Researcher: The site on this single-stranded DNA-binding protein from Bacillota mixes exposed aromatic rings with charged and polar groups across strands and loops. How can a nanobody cover the oily surfaces while satisfying the polar groups it takes away from water?

The target is MINVFVVIGKVLEKPEMKETPNGTKHTTLLLNVERGFRNSEGVYEYDQIAVEVWRASAETVVDYCKVGDMMGIKGRIQSRTYQSQEGNAFINYDMIAEKVDFLSYK

The starting nanobody is QLQLVESGGGLVQAGGSMRLSCAASGSLIKYLVGWHRQAPGKQRELVAAIKFAVAMIDDSVKGRFTISRDNTKNTVYLQMNSLKVEDTAVYYCAEIELSPWGLYVYWGQGTQVTVSS

Modelled complex:
């Protein structure tokens, strides 16, 4: 079935390497993504989008990514819930990177 | 991993209000952060959670508690209104990592809230 996201945005903060208890390296890349339209007041709005980056891609992103860099990401969306004892849930939607492109020239 | 420090707890009379703070060692903006509480003799339970602008409040405190954050101060807040004696507990701030490989919760040290009649 079709499950794809594509985003282009600027890095908002320097990504930091994290490691799961079993040793898997990962990082969360936070992007500021401009909406392609103006709101009712003529102003462009932005979406802050977190992309989960794993293993070798995480090492590349942590090593080379800087605040303000333009990044292109293609990947998939995955859901997981975090539930209270009463059954109330926070449904978390992860954007999982499959391809990471550095789009800033230098 | 973020280091989390809770503050703002103490004694308060029933019907009163209190705001708890969870200060992080770095940016919280991209992480799921939750407030949990543990009353004496009971299990630790999720009270509220926030990621970006999306918040969940447990039904047991809905209408009385709210969760918010200030990204410039790297702090998450739990505003508690209309406090009841049964709200007495140690309140813990936590970073919750939901991954394909598991659920990982990274706890703060906790702050005591005591509600007197």
């Amino acid at each position: 079935m079709i499950n794809v996201f594509v985003v282009i945005g600027k890095v908002l903060e320097k990504p930091e390497m994290k490691e799961t208890p079993n040793g898997t390296k990962h990082t969360t890349l936070l992007l500021n993504v401009e909406r392609g339209f103006r709101n009712s007041e003529g102003v462009y709005e932005y979406d802050q989008i977190a992309v989960e980056v794993w293993r070798a891609s995480a090492e590349t992103v942590v090593d080379y990514c800087k605040v303000g860099d333009m990044m292109g990401i293609k990947g998939r969306i995955q859901s997981r819930t975090y539930q209270s004892q009463e059954g109330n849930a926070f449904i978390n939607y992860d954007m999982i990177a499959e391809k990471v492109d550095f789009l800033s020239y230098k | 991993q973020l280091q989390l420090v809770e503050s703002g707890g103490g004694l308060v009379q029933a019907g009163g209000s209190m705001r708890l703070s969870c200060a992080a060692s770095g940016s919280l903006i991209k992480y799921l952060v939750g407030w949990h509480r543990q009353a004496p003799g009971k299990q630790r339970e999720l009270v509220a959670a926030i990621k970006f602008a999306v918040a969940m409040i447990d039904d047991s405190v809905k209408g009385r508690f709210t969760i918010s954050r200030d990204n410039t101060k790297n702090t998450v807040y739990l505003q508690m209104n209309s406090l009841k004696v049964e709200d007495t507990a140690v309140y813990y701030c936590a970073e919750i990592e939901l991954s394909p490989w598991g659920l990982y919760v990274y706890w703060g040290q906790g702050t005591q809230v005591t509600v007197s009649s």

Modeller: We can compare mutations, each made on the current lead, the best design so far. The structures are computed, so every effect on binding is a prediction rather than a measurement. Numbering is sequential along each chain, not an antibody scheme, and mutations are always in the binder.

Researcher: The first step is F to V at position 52, in CDR2, where the ring rests against target L30, Q48 and A50. What happens?

Modeller: The modelled interaction gets weaker, and the binder has no reliable placement. Valine, short and branched near the backbone, may not reach this patch.

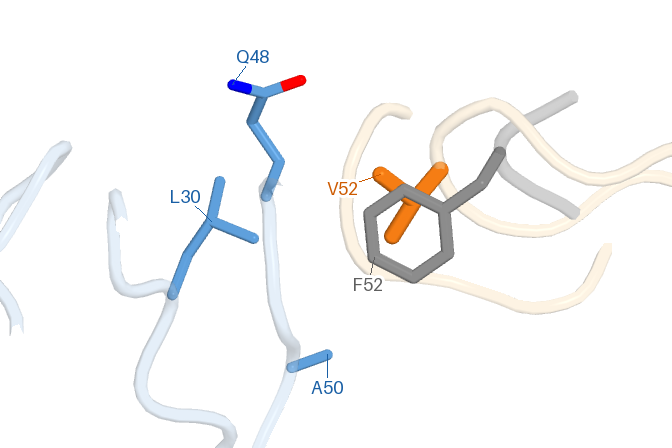
F to V at position 52 near target L30, Q48 and A50, with the old side chain gray, the new one orange and target residues blue. These views use one predicted model apiece and draw its polar contacts as dashes; the description keeps to bonds found in a majority of the models.

Researcher: What about D to N at position 58 with E to R at position 95? In CDR2, D58 hydrogen-bonds to target S84; in CDR3, E95 forms a salt bridge with target K18.

Modeller: The pair comes out behind in the prediction, with its contacts unresolved. Arginine could repel target K18, but neither mutation is tested alone.

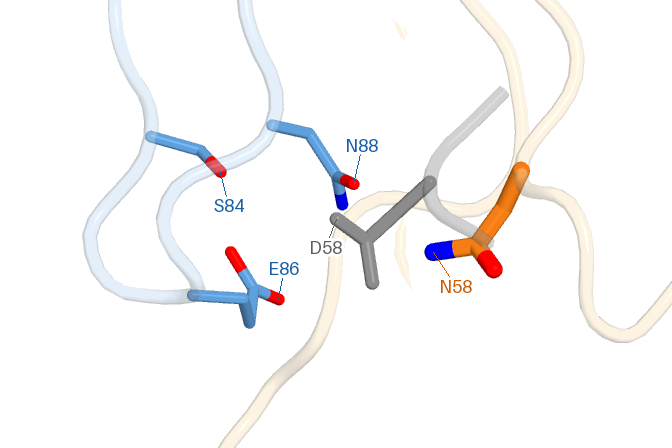
D to N at position 58, beside target S84, E86 and N88.

Researcher: Binder L103, in CDR3, leans on target Y82. How does L to I at position 103 fare?

Modeller: It is predicted to be harmless but brings no advantage, so the start remains the current lead. Isoleucine meets the same ring, suggesting that either hydrophobic shape serves.

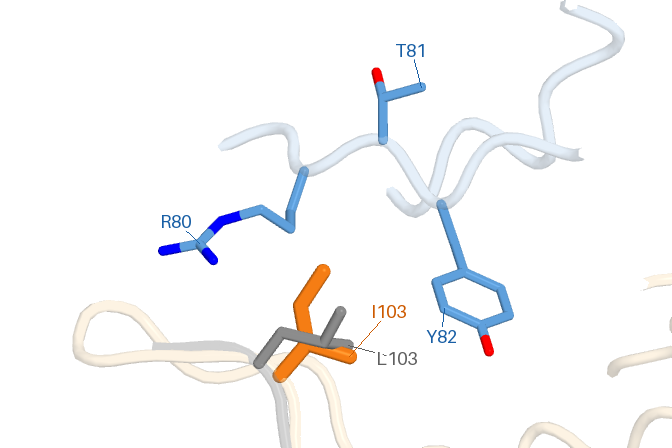
L to I at position 103, with target R80, T81 and Y82.

Researcher: Take K to F at position 51. This CDR2 lysine lies against target F90, hydrogen-bonds to target N92 and pairs with target D94.

Modeller: That is a predicted loss, without a dependable bound structure. Phenylalanine offers hydrocarbon surface but presumably cannot replace the polar bonds of lysine's charged tip.

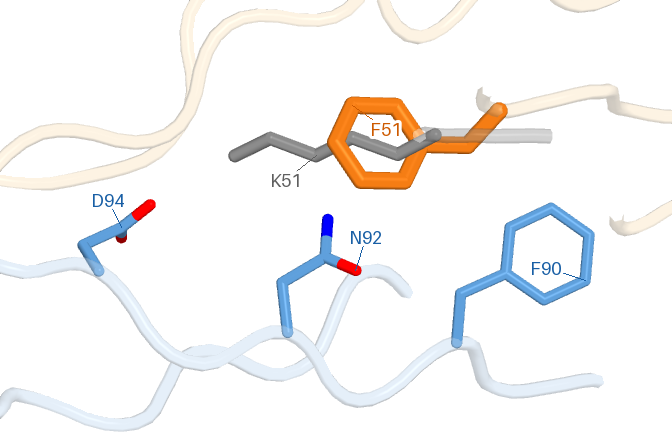
K to F at position 51, among target F90, N92 and D94.

Researcher: Suppose E to R at position 95 comes with W to S at position 101. Binder E95 pairs with target K18, and W101 in CDR3 contacts target W54 and R55.

Modeller: Together they are expected to reduce affinity, and the docking is uncertain. The charge reversal is again a suspect, though removing a large aromatic surface could also matter.

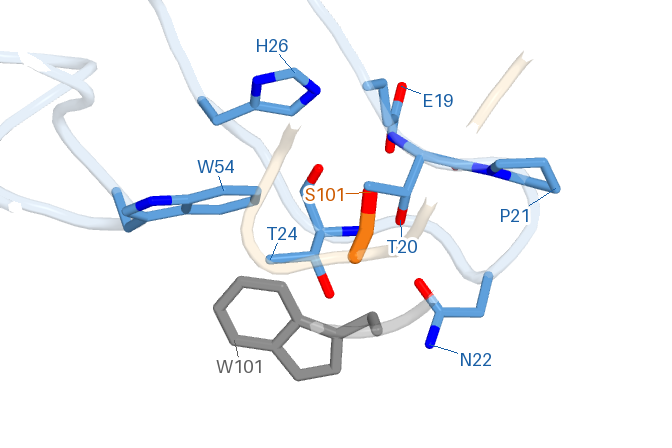
W to S at position 101, overlaid on the earlier design's pose, near target T20, P21, H26 and W54.

Researcher: And K to W at position 51, replacing the lysine that meets target F90, N92 and D94?

Modeller: Tryptophan is predicted to be harmful, and no trustworthy arrangement emerges. Both aromatic replacements fall behind, which suggests that lysine's charge and flexibility outweigh extra ring surface.

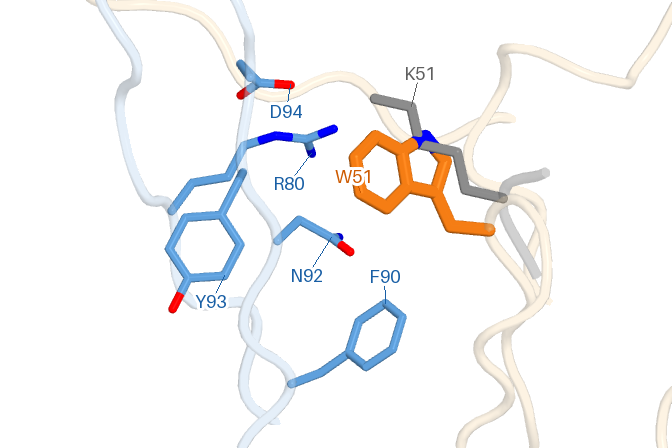
K to W at position 51, with target R80, F90, N92 and D94.

Researcher: Binder I50, in CDR2, only grazes target F90. What does I to F at position 50 do?

Modeller: It weakens the modelled interaction and leaves the orientation unclear. So faint a contact does not explain that; the ring might crowd the nanobody's own structure.

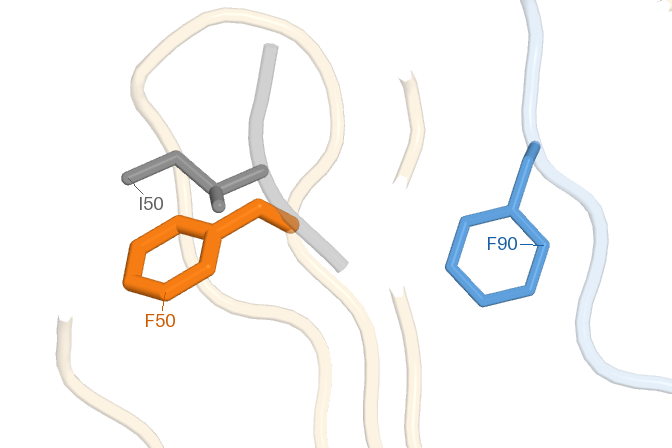
I to F at position 50, beside target F90.

Researcher: Next is Y to E at position 104, where the CDR3 tyrosine covers target T20 and P21.

Modeller: This step comes out behind in the prediction, with no settled binding geometry. A carboxylate is probably a poor substitute for a ring against proline and threonine's methyl group.

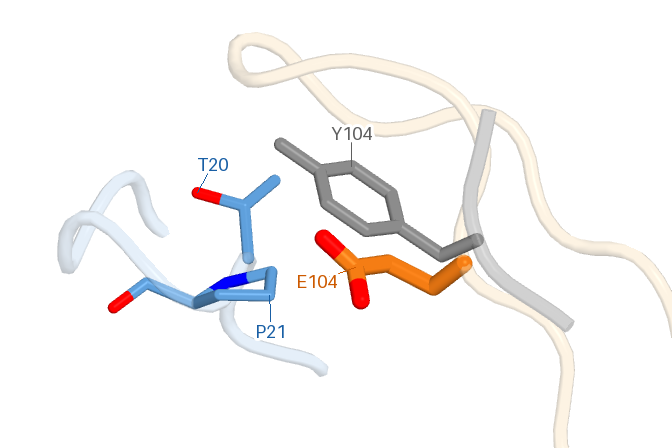
Y to E at position 104, overlaid on the earlier design's pose, with target T20 and P21.

Researcher: Consider A to T at position 55 with P to G at position 100. In CDR2, A55 has no consistent partner. In CDR3, P100 touches target W54, and its backbone hydrogen-bonds to target R80.

Modeller: The pair gives a predicted gain and becomes the current lead. Binder T55 brushes target F90, G100 lightly touches target Q78 and R80, and binder Q1 now meets target K18. These modest contacts explain little. Glycine may let the loop relax, but neither mutation can take sole credit.

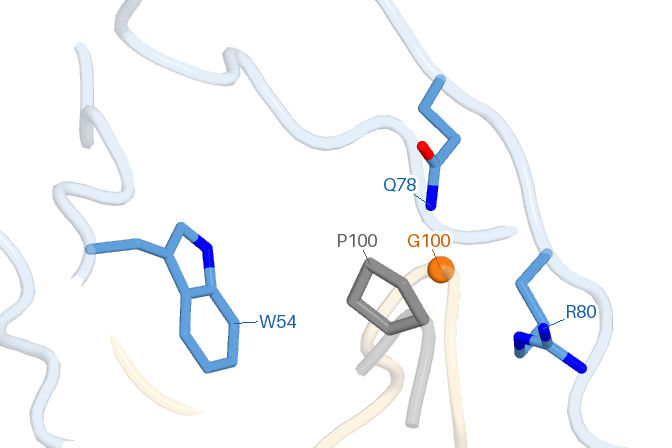
P to G at position 100, near target W54, Q78 and R80.

Researcher: In this lead, M56 of CDR2 sits against target N88 and F90. What follows from M to Q at position 56?

Modeller: The modelled interaction gets much weaker, and the complex is poorly defined. Glutamine is similar in length, so the likely problem is a polar amide replacing a hydrophobic chain.

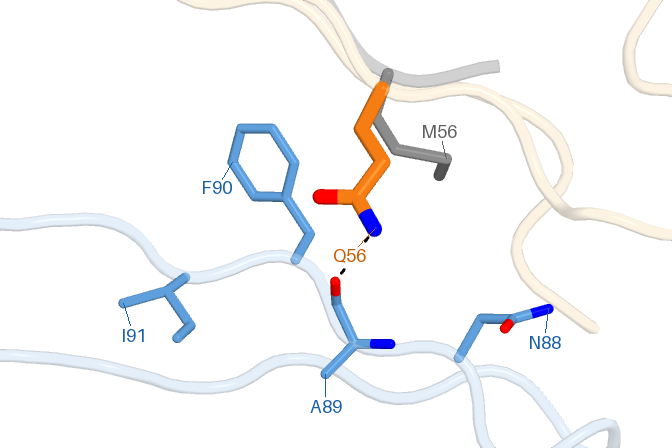
M to Q at position 56, with target N88, A89, F90 and I91.

Researcher: How about S to P at position 99? This CDR3 serine contacts target W54 and makes a backbone hydrogen bond to target R80.

Modeller: Proline comes out ahead in the prediction and is carried forward. It nestles against target T20 and W54. Binder G102 gains a backbone bond to target R80, binder A49 meets target F90, and binder E97 gains packing against target K18 while losing its bond to target H26. Proline's restricted backbone may hold the loop in a suitable shape.

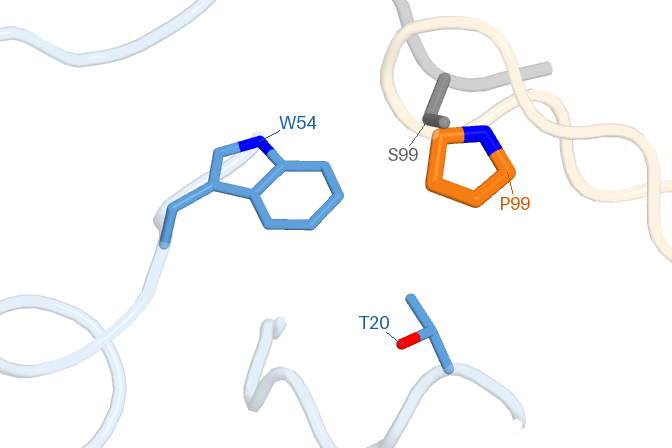
S to P at position 99, beside target T20 and W54.

Researcher: Now combine M to D at position 56 with D to T at position 58. The methionine touches target N88 and F90, and the aspartate now bonds to the backbone of target N88.

Modeller: The predicted loss is large, with no credible placement. It fits a need for hydrophobic character at position 56, although the threonine may contribute.

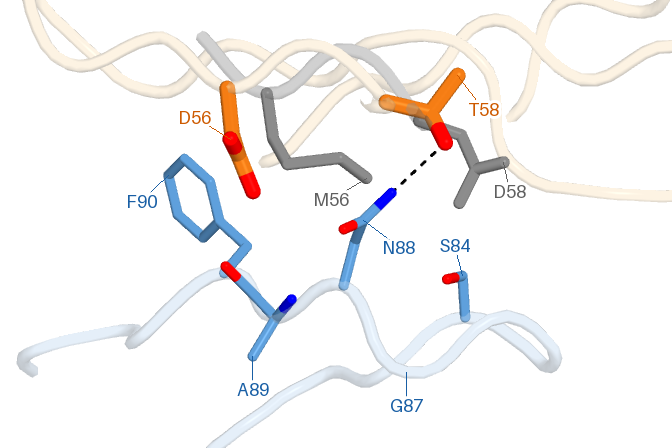
M to D at position 56 and D to T at position 58, near target S84, N88 and F90.

Researcher: What of F to L at position 52, whose ring now contacts target L30 and A50?

Modeller: Leucine is expected to enhance affinity and joins the current lead. It settles against target Q48. It may offer reach that valine lacks with less bulk than phenylalanine, though the valine result comes from a different background.

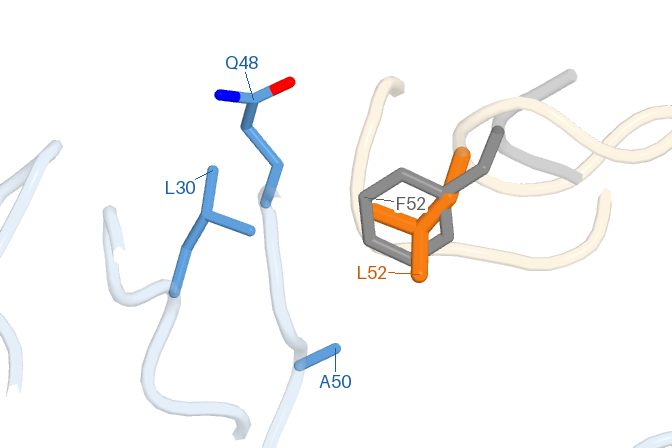
F to L at position 52, with target L30, Q48 and A50.

Researcher: Binder A49, in CDR2, touches target F90. What happens with A to Y at position 49?

Modeller: It is predicted to be very harmful. Tyrosine still meets that ring, and new contacts include a salt bridge from binder K51 to target E52. However, binder L32 loses target F90, and binder H36 loses both its hydrogen bond and its packing with target Y82. The added bulk probably displaces these neighbours.

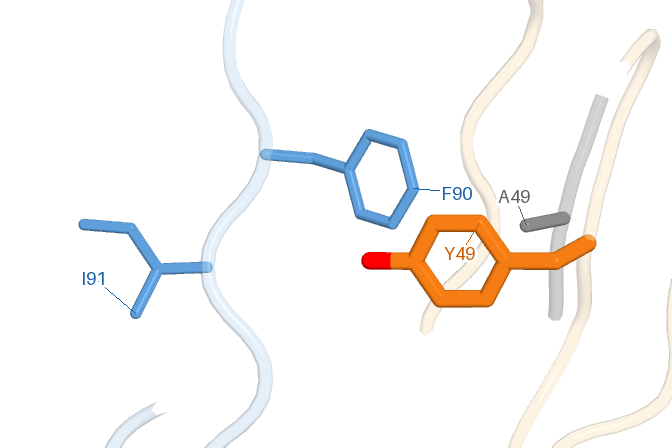
A to Y at position 49, beside target F90 and I91.

Researcher: Then K to N at position 30? This CDR1 lysine lies along target E13, T28 and L30, forming a salt bridge with the glutamate and a hydrogen bond to the threonine's backbone.

Modeller: The variant falls far behind in the prediction. Asparagine contacts target T28 and A50 and bonds to target E52, while binder D58 shifts from target N88 to S84 and E86. These contacts apparently cannot repay the lost salt bridge and reach.

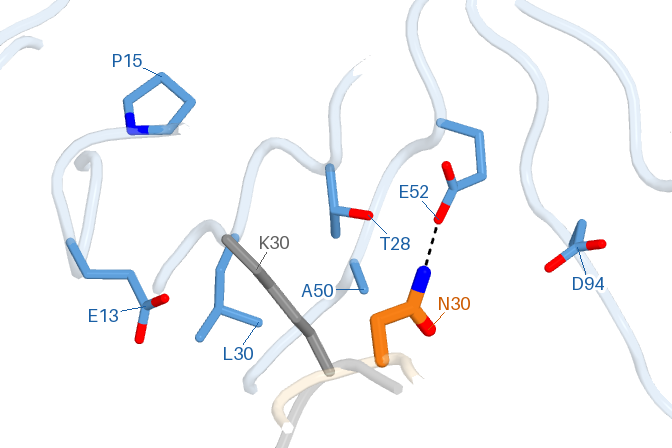
K to N at position 30, among target E13, T28, L30, A50 and E52.

Researcher: Binder G102, in CDR3, bonds through its backbone to target R80. What about G to E at position 102?

Modeller: Predicted binding is about the same, so the current lead keeps glycine. The bond persists, plausibly because it needs no particular side chain, although binder H36 loses its packing against target Y82.

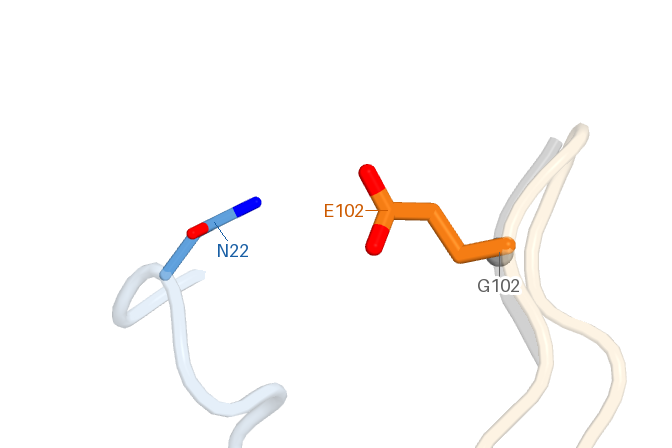
G to E at position 102, near target N22.

Researcher: And K to E at position 30, where lysine engages target E13, T28 and L30?

Modeller: That is expected to reduce affinity sharply, and the new contacts cannot be assigned. Glutamate may repel target E13; like asparagine, it removes the positive partner.

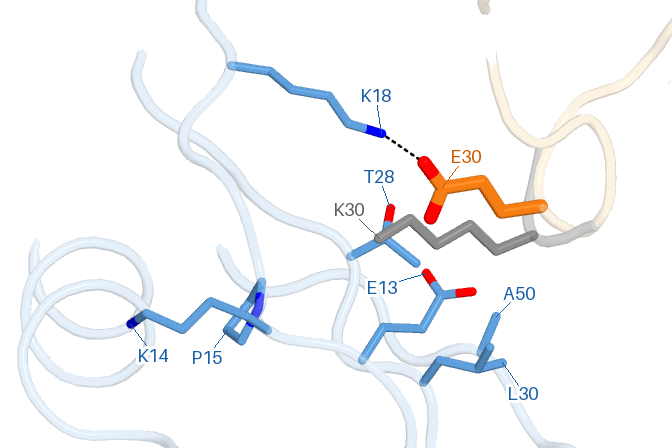
K to E at position 30, with target E13, K14, T28 and L30.

Researcher: Binder Y31, in CDR1, rests against target K18. How does Y to R at position 31 do?

Modeller: It brings a large predicted loss. Arginine puts a positive charge near target K18, and repulsion probably outweighs a new contact between binder I29 and target L30.

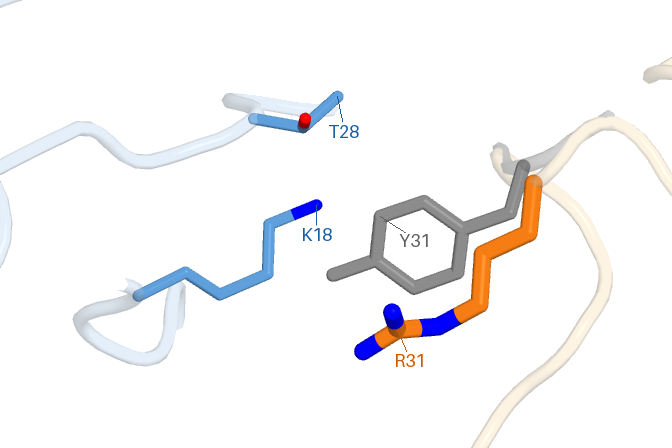
Y to R at position 31, beside target K18 and T28.

Researcher: Which design is best overall?

Modeller: The one carrying F to L at position 52, A to T at position 55, S to P at position 99 and P to G at position 100. It comes out far ahead of the start in the prediction, with moderate confidence in its modelled interface.

Its sequence is QLQLVESGGGLVQAGGSMRLSCAASGSLIKYLVGWHRQAPGKQRELVAAIKLAVTMIDDSVKGRFTISRDNTKNTVYLQMNSLKVEDTAVYYCAEIELPGWGLYVYWGQGTQVTVSS

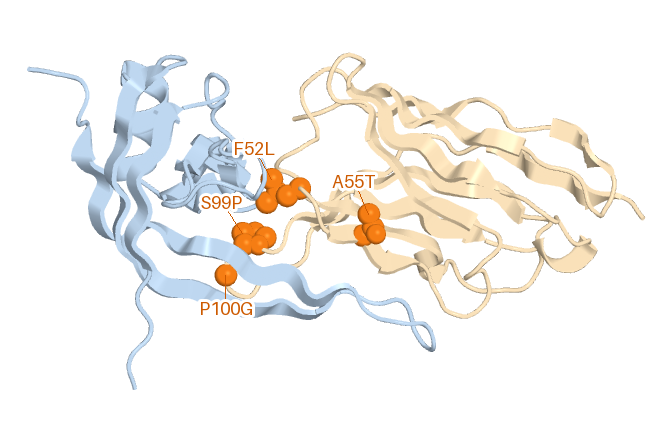
The final complex, with the target pale blue, the binder pale orange and side chains that differ from the start as orange spheres.

Researcher: What does this target want from a binder?

Modeller: The predictions favor matched charges: binder K30 against target E13, and binder K51 against target D94. Around target K18, they favor keeping binder Y31 and probably the acidic E95 and E97, though neither acid is tested alone.

They also favor hydrophobic groups of fitting size: a small alanine at position 49 against target F90, leucine at 52 by target Q48, methionine at 56 along the target's N88 loop, and tyrosine at 104 over target T20 and P21. Target Y82 accepts either leucine or isoleucine at binder position 103. In CDR3, the preferred design places P99 against target T20 and W54, followed by backbone bonds to target R80.

The predictions argue against positive charge near target K18, replacing either interface lysine, aromatic bulk at binder positions 49 to 51, valine at 52, a polar side chain at 56, and glutamate at 104.